# Side-chain swaps in a nanobody against an opine dehydrogenase domain protein

The target was a bacterial opine dehydrogenase domain-containing protein, possibly a single domain of it. The site combined a helical surface, bearing charged residues and small alanines, with neighboring loops.

Target sequence: MNPIVHPPGVLLNAGRVERSRGEFYFYEEGVTPGVVKVIEGLDRERLALGAAYGIALTPVAEGFAKAGFGPRGDLWSVINGSRMLTALRAPGQLDTRWLTEDIPYGLATWTALAEKIGVEMPVARSLIALGSALLGRDFEAERRDLRALGIDNLPVESLARYLETGGKE

Starting nanobody (VHH, 115 residues): QVQLQESGGGLVQAGGSLRLSCAASGSISSKALWTWYRQAPGKQREWVATMVDDEAIVYASSVEGRFTLSRDNAKNTVYLQMNSLKPEDTAVYYCNLYQGPLDYWGQGTQVTVSS

Predicted complex (target, then binder):
């Protein structure tokens, strides 16, 4: 699950996913400089949320570089410097777990946490709204129940995991 | 419309210090995010640090412990105190202000660290 990259990438390429049935390279062809700007905005919202909960999250570009995908640098450079990432194909359809898991269990869980402490996440909310309209689902209603997750009693390390991955490992 | 002006760059010897400033004009949200980036010659832009508020600041691992972000809300200005500078810190430093979903960028200030 990668709620920072998958929902923006798929949603901003939705027509191409449907028309081509995913016959394109997701990062090399789909995550263009404009899409990167949306991803970077979403990541800043995630970082702000983490900081408000007392958690120093790693920016997505630094996380990719530390994982060995590409050279250190900005997100565009890390992605396009990675042979592994640039060879990855897009999902074959919009009803993909890259939306149906990453939005409700990632983005919508993040916006629910943000509401509790007054952090604004306009890019995240826009992506949730677009995904919900696109698939005819109410992803906010499908999100994880914060009480069922035990968020109020979770150790800081477990909360960091939710903010980095959108859920349990 | 927000405009950003960086200042405080210059030439310094390794081990030295510099303080960069980024002053904003226009309407600035109290929830805006201030970020510094840098770009070395022949390299891509690198994230340096982001300030969410005075007590919520995140640094890149390459600068943590050496660089400190702070701000003066009365002046709509953020500061990057850079200590124990290394030649690897040589770059143009850019200030970014995020008032989601919009970004604002300064023109950059050159920092050169000689060995």
């Amino acid at each position: 699950m990668n709620p920072i990259v998958h929902p923006p990438g798929v949603l901003l390429n939705a027509g191409r996913v449907e028309r081509s049935r995913g016959e394109f390279y997701f990062y090399e062809e789909g995550v263009t400089p404009g899409v990167v700007k949306v991803i970077e905005g979403l990541d800043r919202e995630r970082l702000a949320l983490g900081a408000a909960y007392g958690i120093a999250l790693t920016p997505v570009a630094e996380g990719f570089a530390k994982a060995g995908f590409g050279p250190r640098g900005d997100l565009w450079s890390v992605i396009n410097g990675s042979r592994m990432l640039t060879a990855l194909r897009a999902p074959g359809q919009l009803d993909t777990r890259w939306l149906t898991e990453d939005i409700p269990y990632g983005l919508a869980t993040w916006t629910a946490l943000a509401e509790k402490i007054g952090v604004e996440m306009p890019v995240a909310r826009s992506l949730i709204a677009l995904g919900s309209a696109l698939l005819g689902r109410d992803f906010e209603a499908e999100r994880r129940d914060l009480r069922a997750l035990g968020i109020d009693n979770l150790p800081v390390e477990s909360l960091a995991r939710y903010l980095e991955t959108g859920g349990k490992e | 419309q927000v405009q950003l002006q960086e200042s405080g760059g210059g030439l310094v010897q390794a081990g030295g210090s510099l303080r960069l400033s980024c002053a904003a004009s226009g309407s600035i949200s109290s929830k805006a995010l201030w970020t510094w980036y840098r770009q070395a010659p022949g390299k891509q832009r690198e994230w340096v640090a982001t300030m969410v508020d005075d007590e919520a600041i995140v640094y890149a691992s390459s600068v943590e412990g050496r660089f400190t972000l702070s701000r003066d809300n009365a002046k709509n200005t953020v500061y990057l105190q850079m200590n124990s500078l290394k030649p690897e810190d040589t770059a143009v430093y850019y200030c970014n202000l995020y008032q989601g979903p919009l970004d604002y960028w300064g023109q950059g200030t050159q920092v050169t660290v000689s060995s």

All structures and all changes in binding were computed, and none was checked by experiment. Numbering runs sequentially along each chain rather than following an antibody scheme.

In the starting model, target R44 met binder L33 from CDR1 and N96, Y98 and D103 from CDR3. The binder's CDR2 lay against target A48 and A51, while its K31 reached target G118 and E120. Each design was made from, and compared with, the best one so far, called the template.

Design 1. A note on T50V, in CDR2: it improved predicted affinity. Binder T50 had made no steady contact, and the valine only grazed target A51, but binder V58 gained packing against target G54 and I55. Trading a hydroxyl for a methyl may therefore have helped indirectly, by settling CDR2 against that target loop. This design became the template.

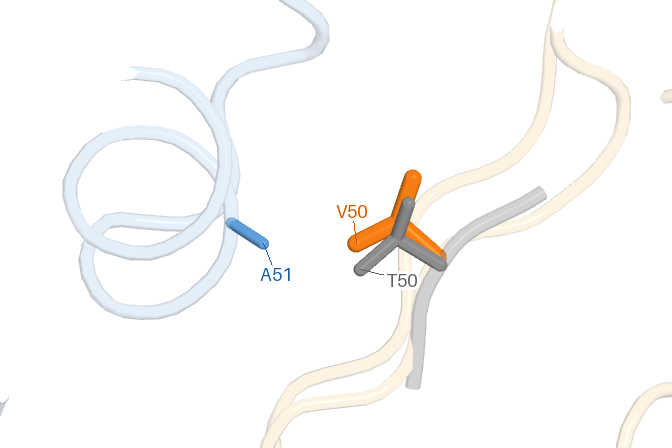
T50V beside target A51, with the old binder laid onto the new pose, the old side chain gray, the new one orange and the target blue. These views use one predicted model apiece and draw its polar contacts as dashes; the description keeps to bonds found in a majority of the models.

Design 2. Carrying D103Y in CDR3, the binder was predicted to bind far worse than the template. The aspartate had packed against target R44 and formed a salt bridge with it. With tyrosine, no reliable bound arrangement emerged, plausibly because a bulky neutral ring could not reproduce that compact charge pair. D103 stayed.

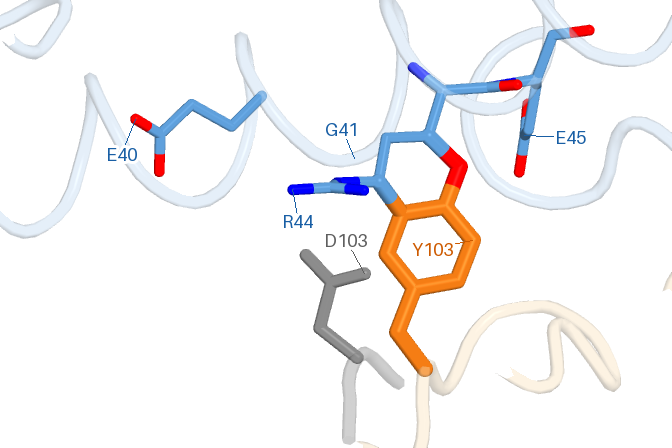
D103Y with target E40, G41, R44 and E45.

Design 3. The variant with V58A in CDR2 and Y98F in CDR3 was expected to bind far less tightly than the template. Binder V58 had rested on target A51, G54, I55 and A56. Binder Y98 had packed against target G41, R44 and E45, hydrogen-bonding to E45 and the G41 backbone. The swaps removed nonpolar bulk and a hydroxyl together, so this design alone could not show which left the pose uncertain. Neither was kept.

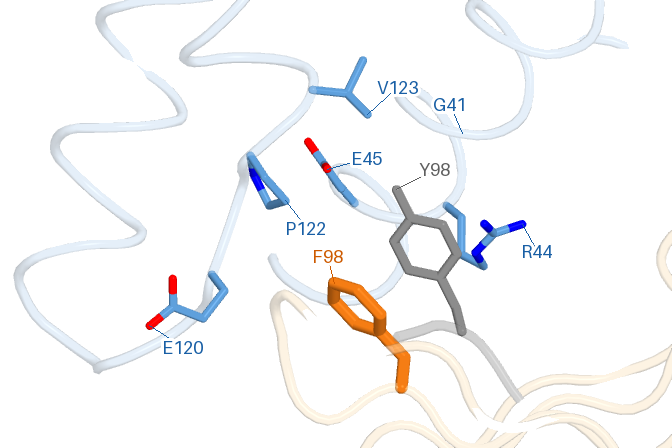
Y98F near target G41, R44, E45 and P122.

Design 4. For V58A alone, expected binding was far weaker than the template's. The binder could not be placed with confidence, probably because alanine was too short to cover the target patch from A51 to A56 as valine had. This swap, also discarded, was enough to account for design 3, leaving the effect of Y98F unknown.

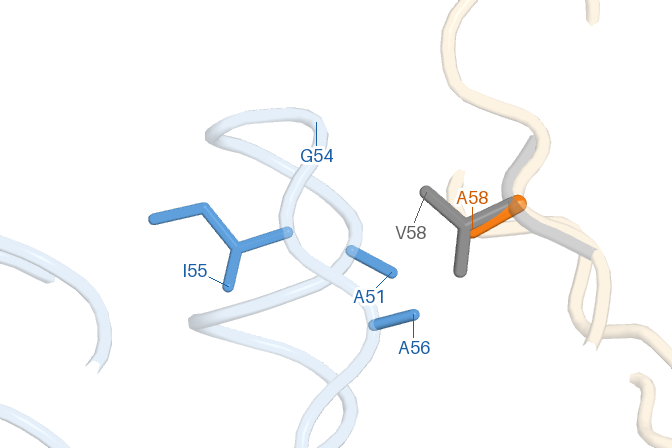
V58A laid onto the earlier pose, with target A51, G54, I55 and A56.

Design 5. Bearing P101V in CDR3, the binder had roughly unchanged predicted binding strength. Proline had only brushed target P122 and V123, whereas valine packed against both nonpolar residues. Binder V58 lost its contact with target I55, however, which may have offset the gain. The template stood.

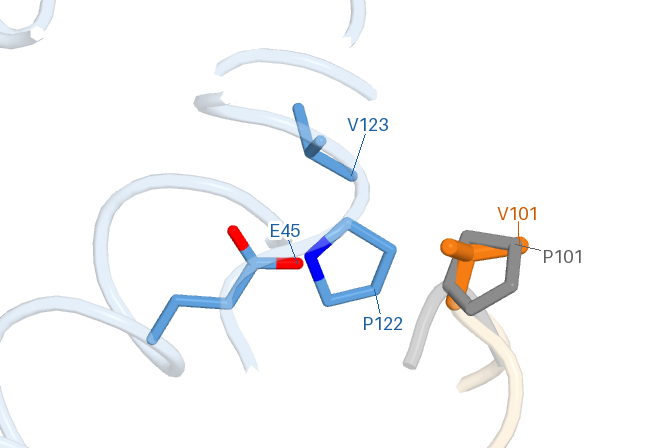
P101V with target E45, P122 and V123.

Design 6. When G100N and P101L were modeled together in CDR3, the complex was greatly destabilized. Binder G100 had lightly touched target E45 and P122, and binder P101 had skimmed target P122 and V123. No dependable pose remained. Losing glycine's backbone freedom or crowding the loop with larger side chains could have been responsible, but the swaps were not separated. Both were dropped.

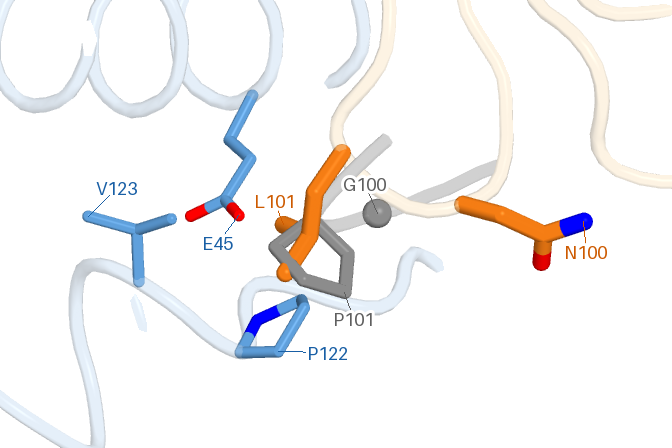
G100N and P101L with target E45, P122 and V123.

Design 7. A note on A56G in CDR2, paired with P101V: predicted affinity stayed about the same. Binder G56 grazed target A51 and A52 just as the alanine had, suggesting that the lost methyl contributed little. Binder V101 again packed against target P122 and V123, and binder V52 gained contact with target A52. The added packing brought no clear benefit, and neither swap was adopted.

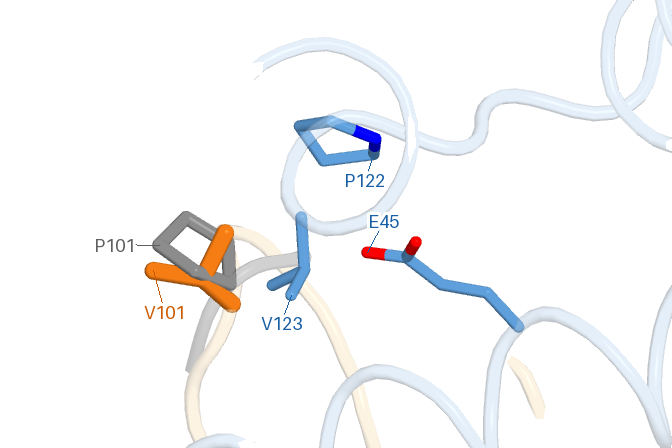
P101V beside target E45, P122 and V123.

Design 8. Carrying A56I in CDR2 and N96Q in CDR3, the binder was computed to bind far worse than the template. Binder A56 had made only glancing contact with target A51 and A52, as had binder N96 with target R44. Such slight contacts did not explain why the variant lacked a trustworthy pose, though a longer amide might have disturbed the residues around target R44. Both swaps were discarded.

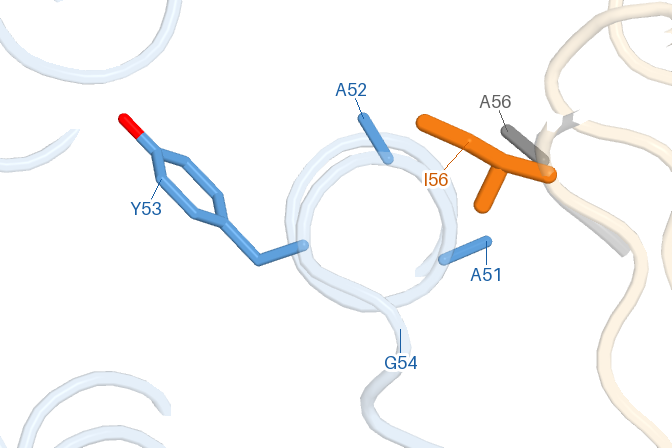
A56I laid onto the earlier pose, with target A51, A52, Y53 and G54.

Design 9. The variant with Y59H in CDR2 and D103W in CDR3 was expected to bind much less tightly than the template. Binder Y59 had scarcely reached target A56, while binder D103 had held the salt bridge to target R44. No convincing complex emerged. Given design 2, losing the bridge was the likelier cause, although Y59H was not tested alone. Neither was kept.

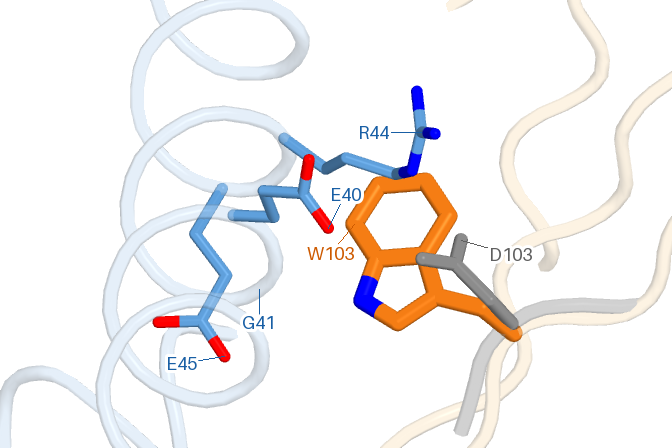
D103W laid onto the earlier pose, with target E40, G41, R44 and E45.

Design 10. For the D103E variant, predicted binding was far weaker than the template's. Glutamate preserved the negative charge that had paired with target R44 and added just one methylene, yet the binder's placement became uncertain. The salt bridge apparently depended on reach as well as charge, so even a conservative swap could be costly. Aspartate remained.

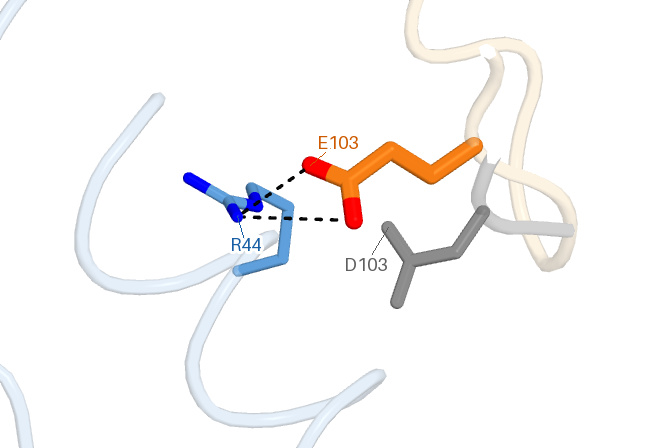
D103E beside target R44.

Design 11. Bearing L33D in CDR1, the binder was predicted to bind much less strongly. Leucine had packed against target R44 and A48, and the aspartate variant found no reliable pose. An acid near an arginine can look attractive, but this position probably needed nonpolar surface to meet the alanine and the arginine's hydrocarbon stem. L33 stayed.

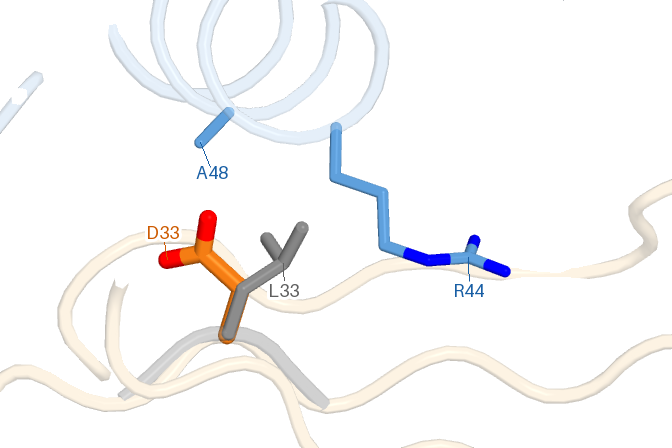
L33D laid onto the earlier pose, with target R44 and A48.

Design 12. When Y98P was modeled, the complex was severely destabilized. Proline offered neither the ring that had lain along target G41, R44 and E45 nor a hydrogen-bond donor, and it may also have distorted CDR3. The bound arrangement was left unresolved, and the swap was dropped.

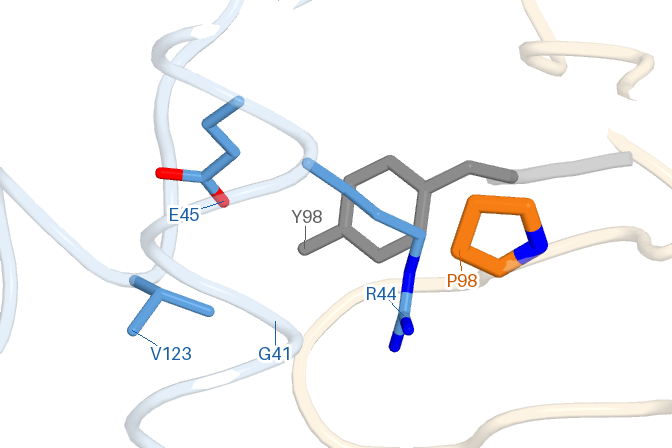
Y98P with target G41, R44, E45 and V123.

Design 13. A note on D53N, in CDR2: it raised predicted affinity. The aspartate had lacked a steady partner, whereas asparagine hydrogen-bonded to the backbone of target G118. An amide can donate a hydrogen bond to a backbone carbonyl and a carboxylate cannot, which likely explained the gain. Although binder V58 lost its packing against target I55, this design became the template, with T50V retained.

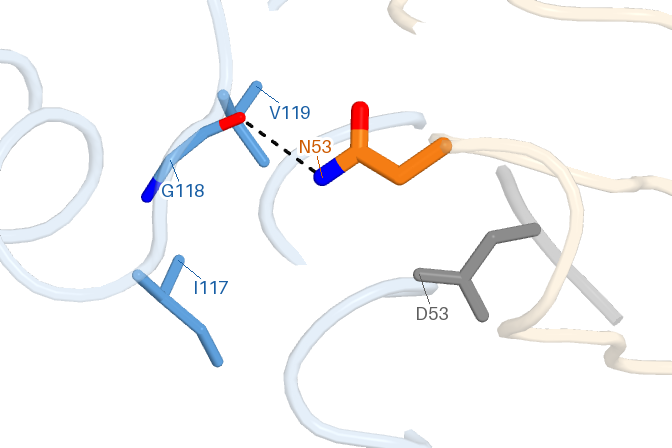
D53N with target I117, G118 and V119.

Design 14. Carrying A56Y and P101V, the binder was predicted to bind better than the template. Where alanine had only brushed target A51 and A52, binder Y56 packed against target A52 and I117. Binder V101 made fuller contact than proline with target P122 and V123, while binder V58 lost target A56. The ring's reach across two nonpolar residues plausibly helped, since P101V had been neutral on an earlier template, but A56Y was never tested alone. Both swaps entered the template.

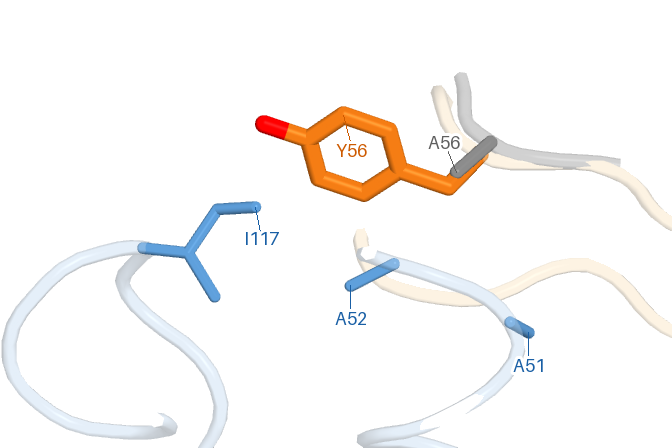
A56Y with target A51, A52 and I117.

Design 15. The V58A variant of this newer template was expected to bind less tightly. Valine had packed against target A51 and G54, whereas alanine kept only A51. Binder V52 also lost target A52, and binder Y56 lost target I117, suggesting that V58 helped seat the rest of CDR2. The penalty was milder than in design 4, but V58 stayed.

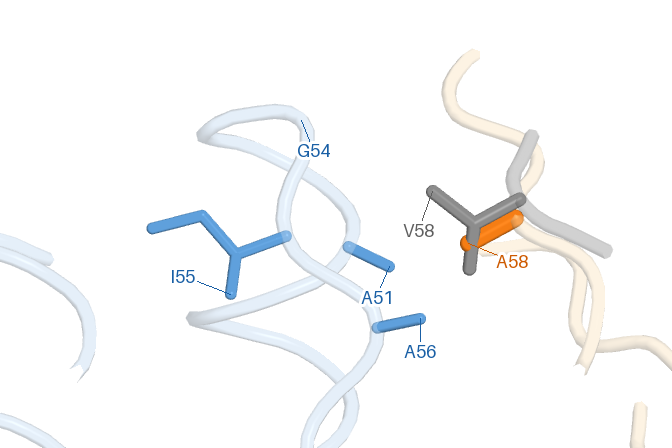
V58A with target A51, G54, I55 and A56.

Design 16. For the Y98I variant, expected binding was far weaker than the template's. Isoleucine supplied nonpolar bulk but, like proline, lacked tyrosine's flat ring and hydroxyl, and it gave no credible pose. The surface at target G41, R44 and E45 seemed to need tyrosine's mix of packing and hydrogen bonding. The swap was discarded.

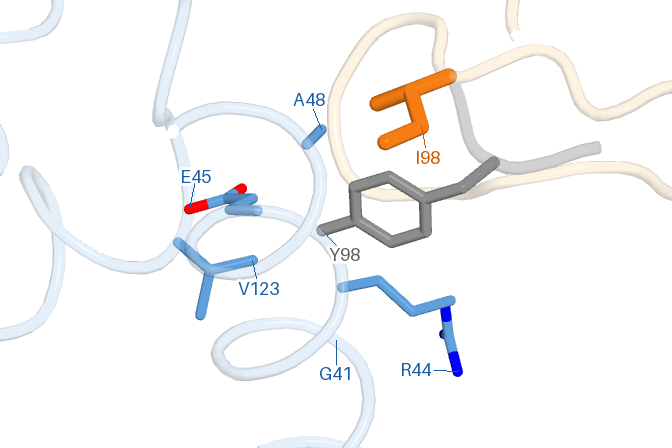
Y98I with target G41, R44, E45, A48 and V123.

The best design overall was design 14, carrying T50V, D53N, A56Y and P101V. It was predicted to bind far better than the starting nanobody, and its interface was modeled with confidence.

Final sequence: QVQLQESGGGLVQAGGSLRLSCAASGSISSKALWTWYRQAPGKQREWVAVMVNDEYIVYASSVEGRFTLSRDNAKNTVYLQMNSLKPEDTAVYYCNLYQGVLDYWGQGTQVTVSS

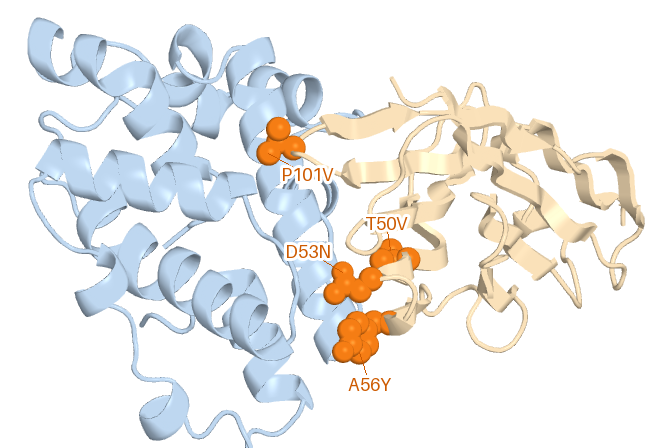
The whole final complex, with the target pale blue, the binder pale orange and the side chains changed from the start as orange spheres.

The predictions favored a closely fitted core around target R44: a short acid at binder 103 for the salt bridge, a nonpolar leucine at 33, and a tyrosine at 98 that also hydrogen-bonded to target G41 and E45. In CDR2 they favored valines at 50 and 58, and an amide at 53 to join binder K31 in bonding to the target G118 backbone. They also favored binder Y56 and V101 as a pair, covering the target's A52/I117 and P122/V123 patches. Binder V52 and framework residues Y37, Q44 and W47 made further contacts but were never varied.

The predictions argued against lengthening binder D103 or making it aromatic, putting an acid at 33, trimming V58, or replacing Y98 with proline or isoleucine. They also disfavored G100N with P101L, and A56I with N96Q, without showing which swap in each pair was responsible.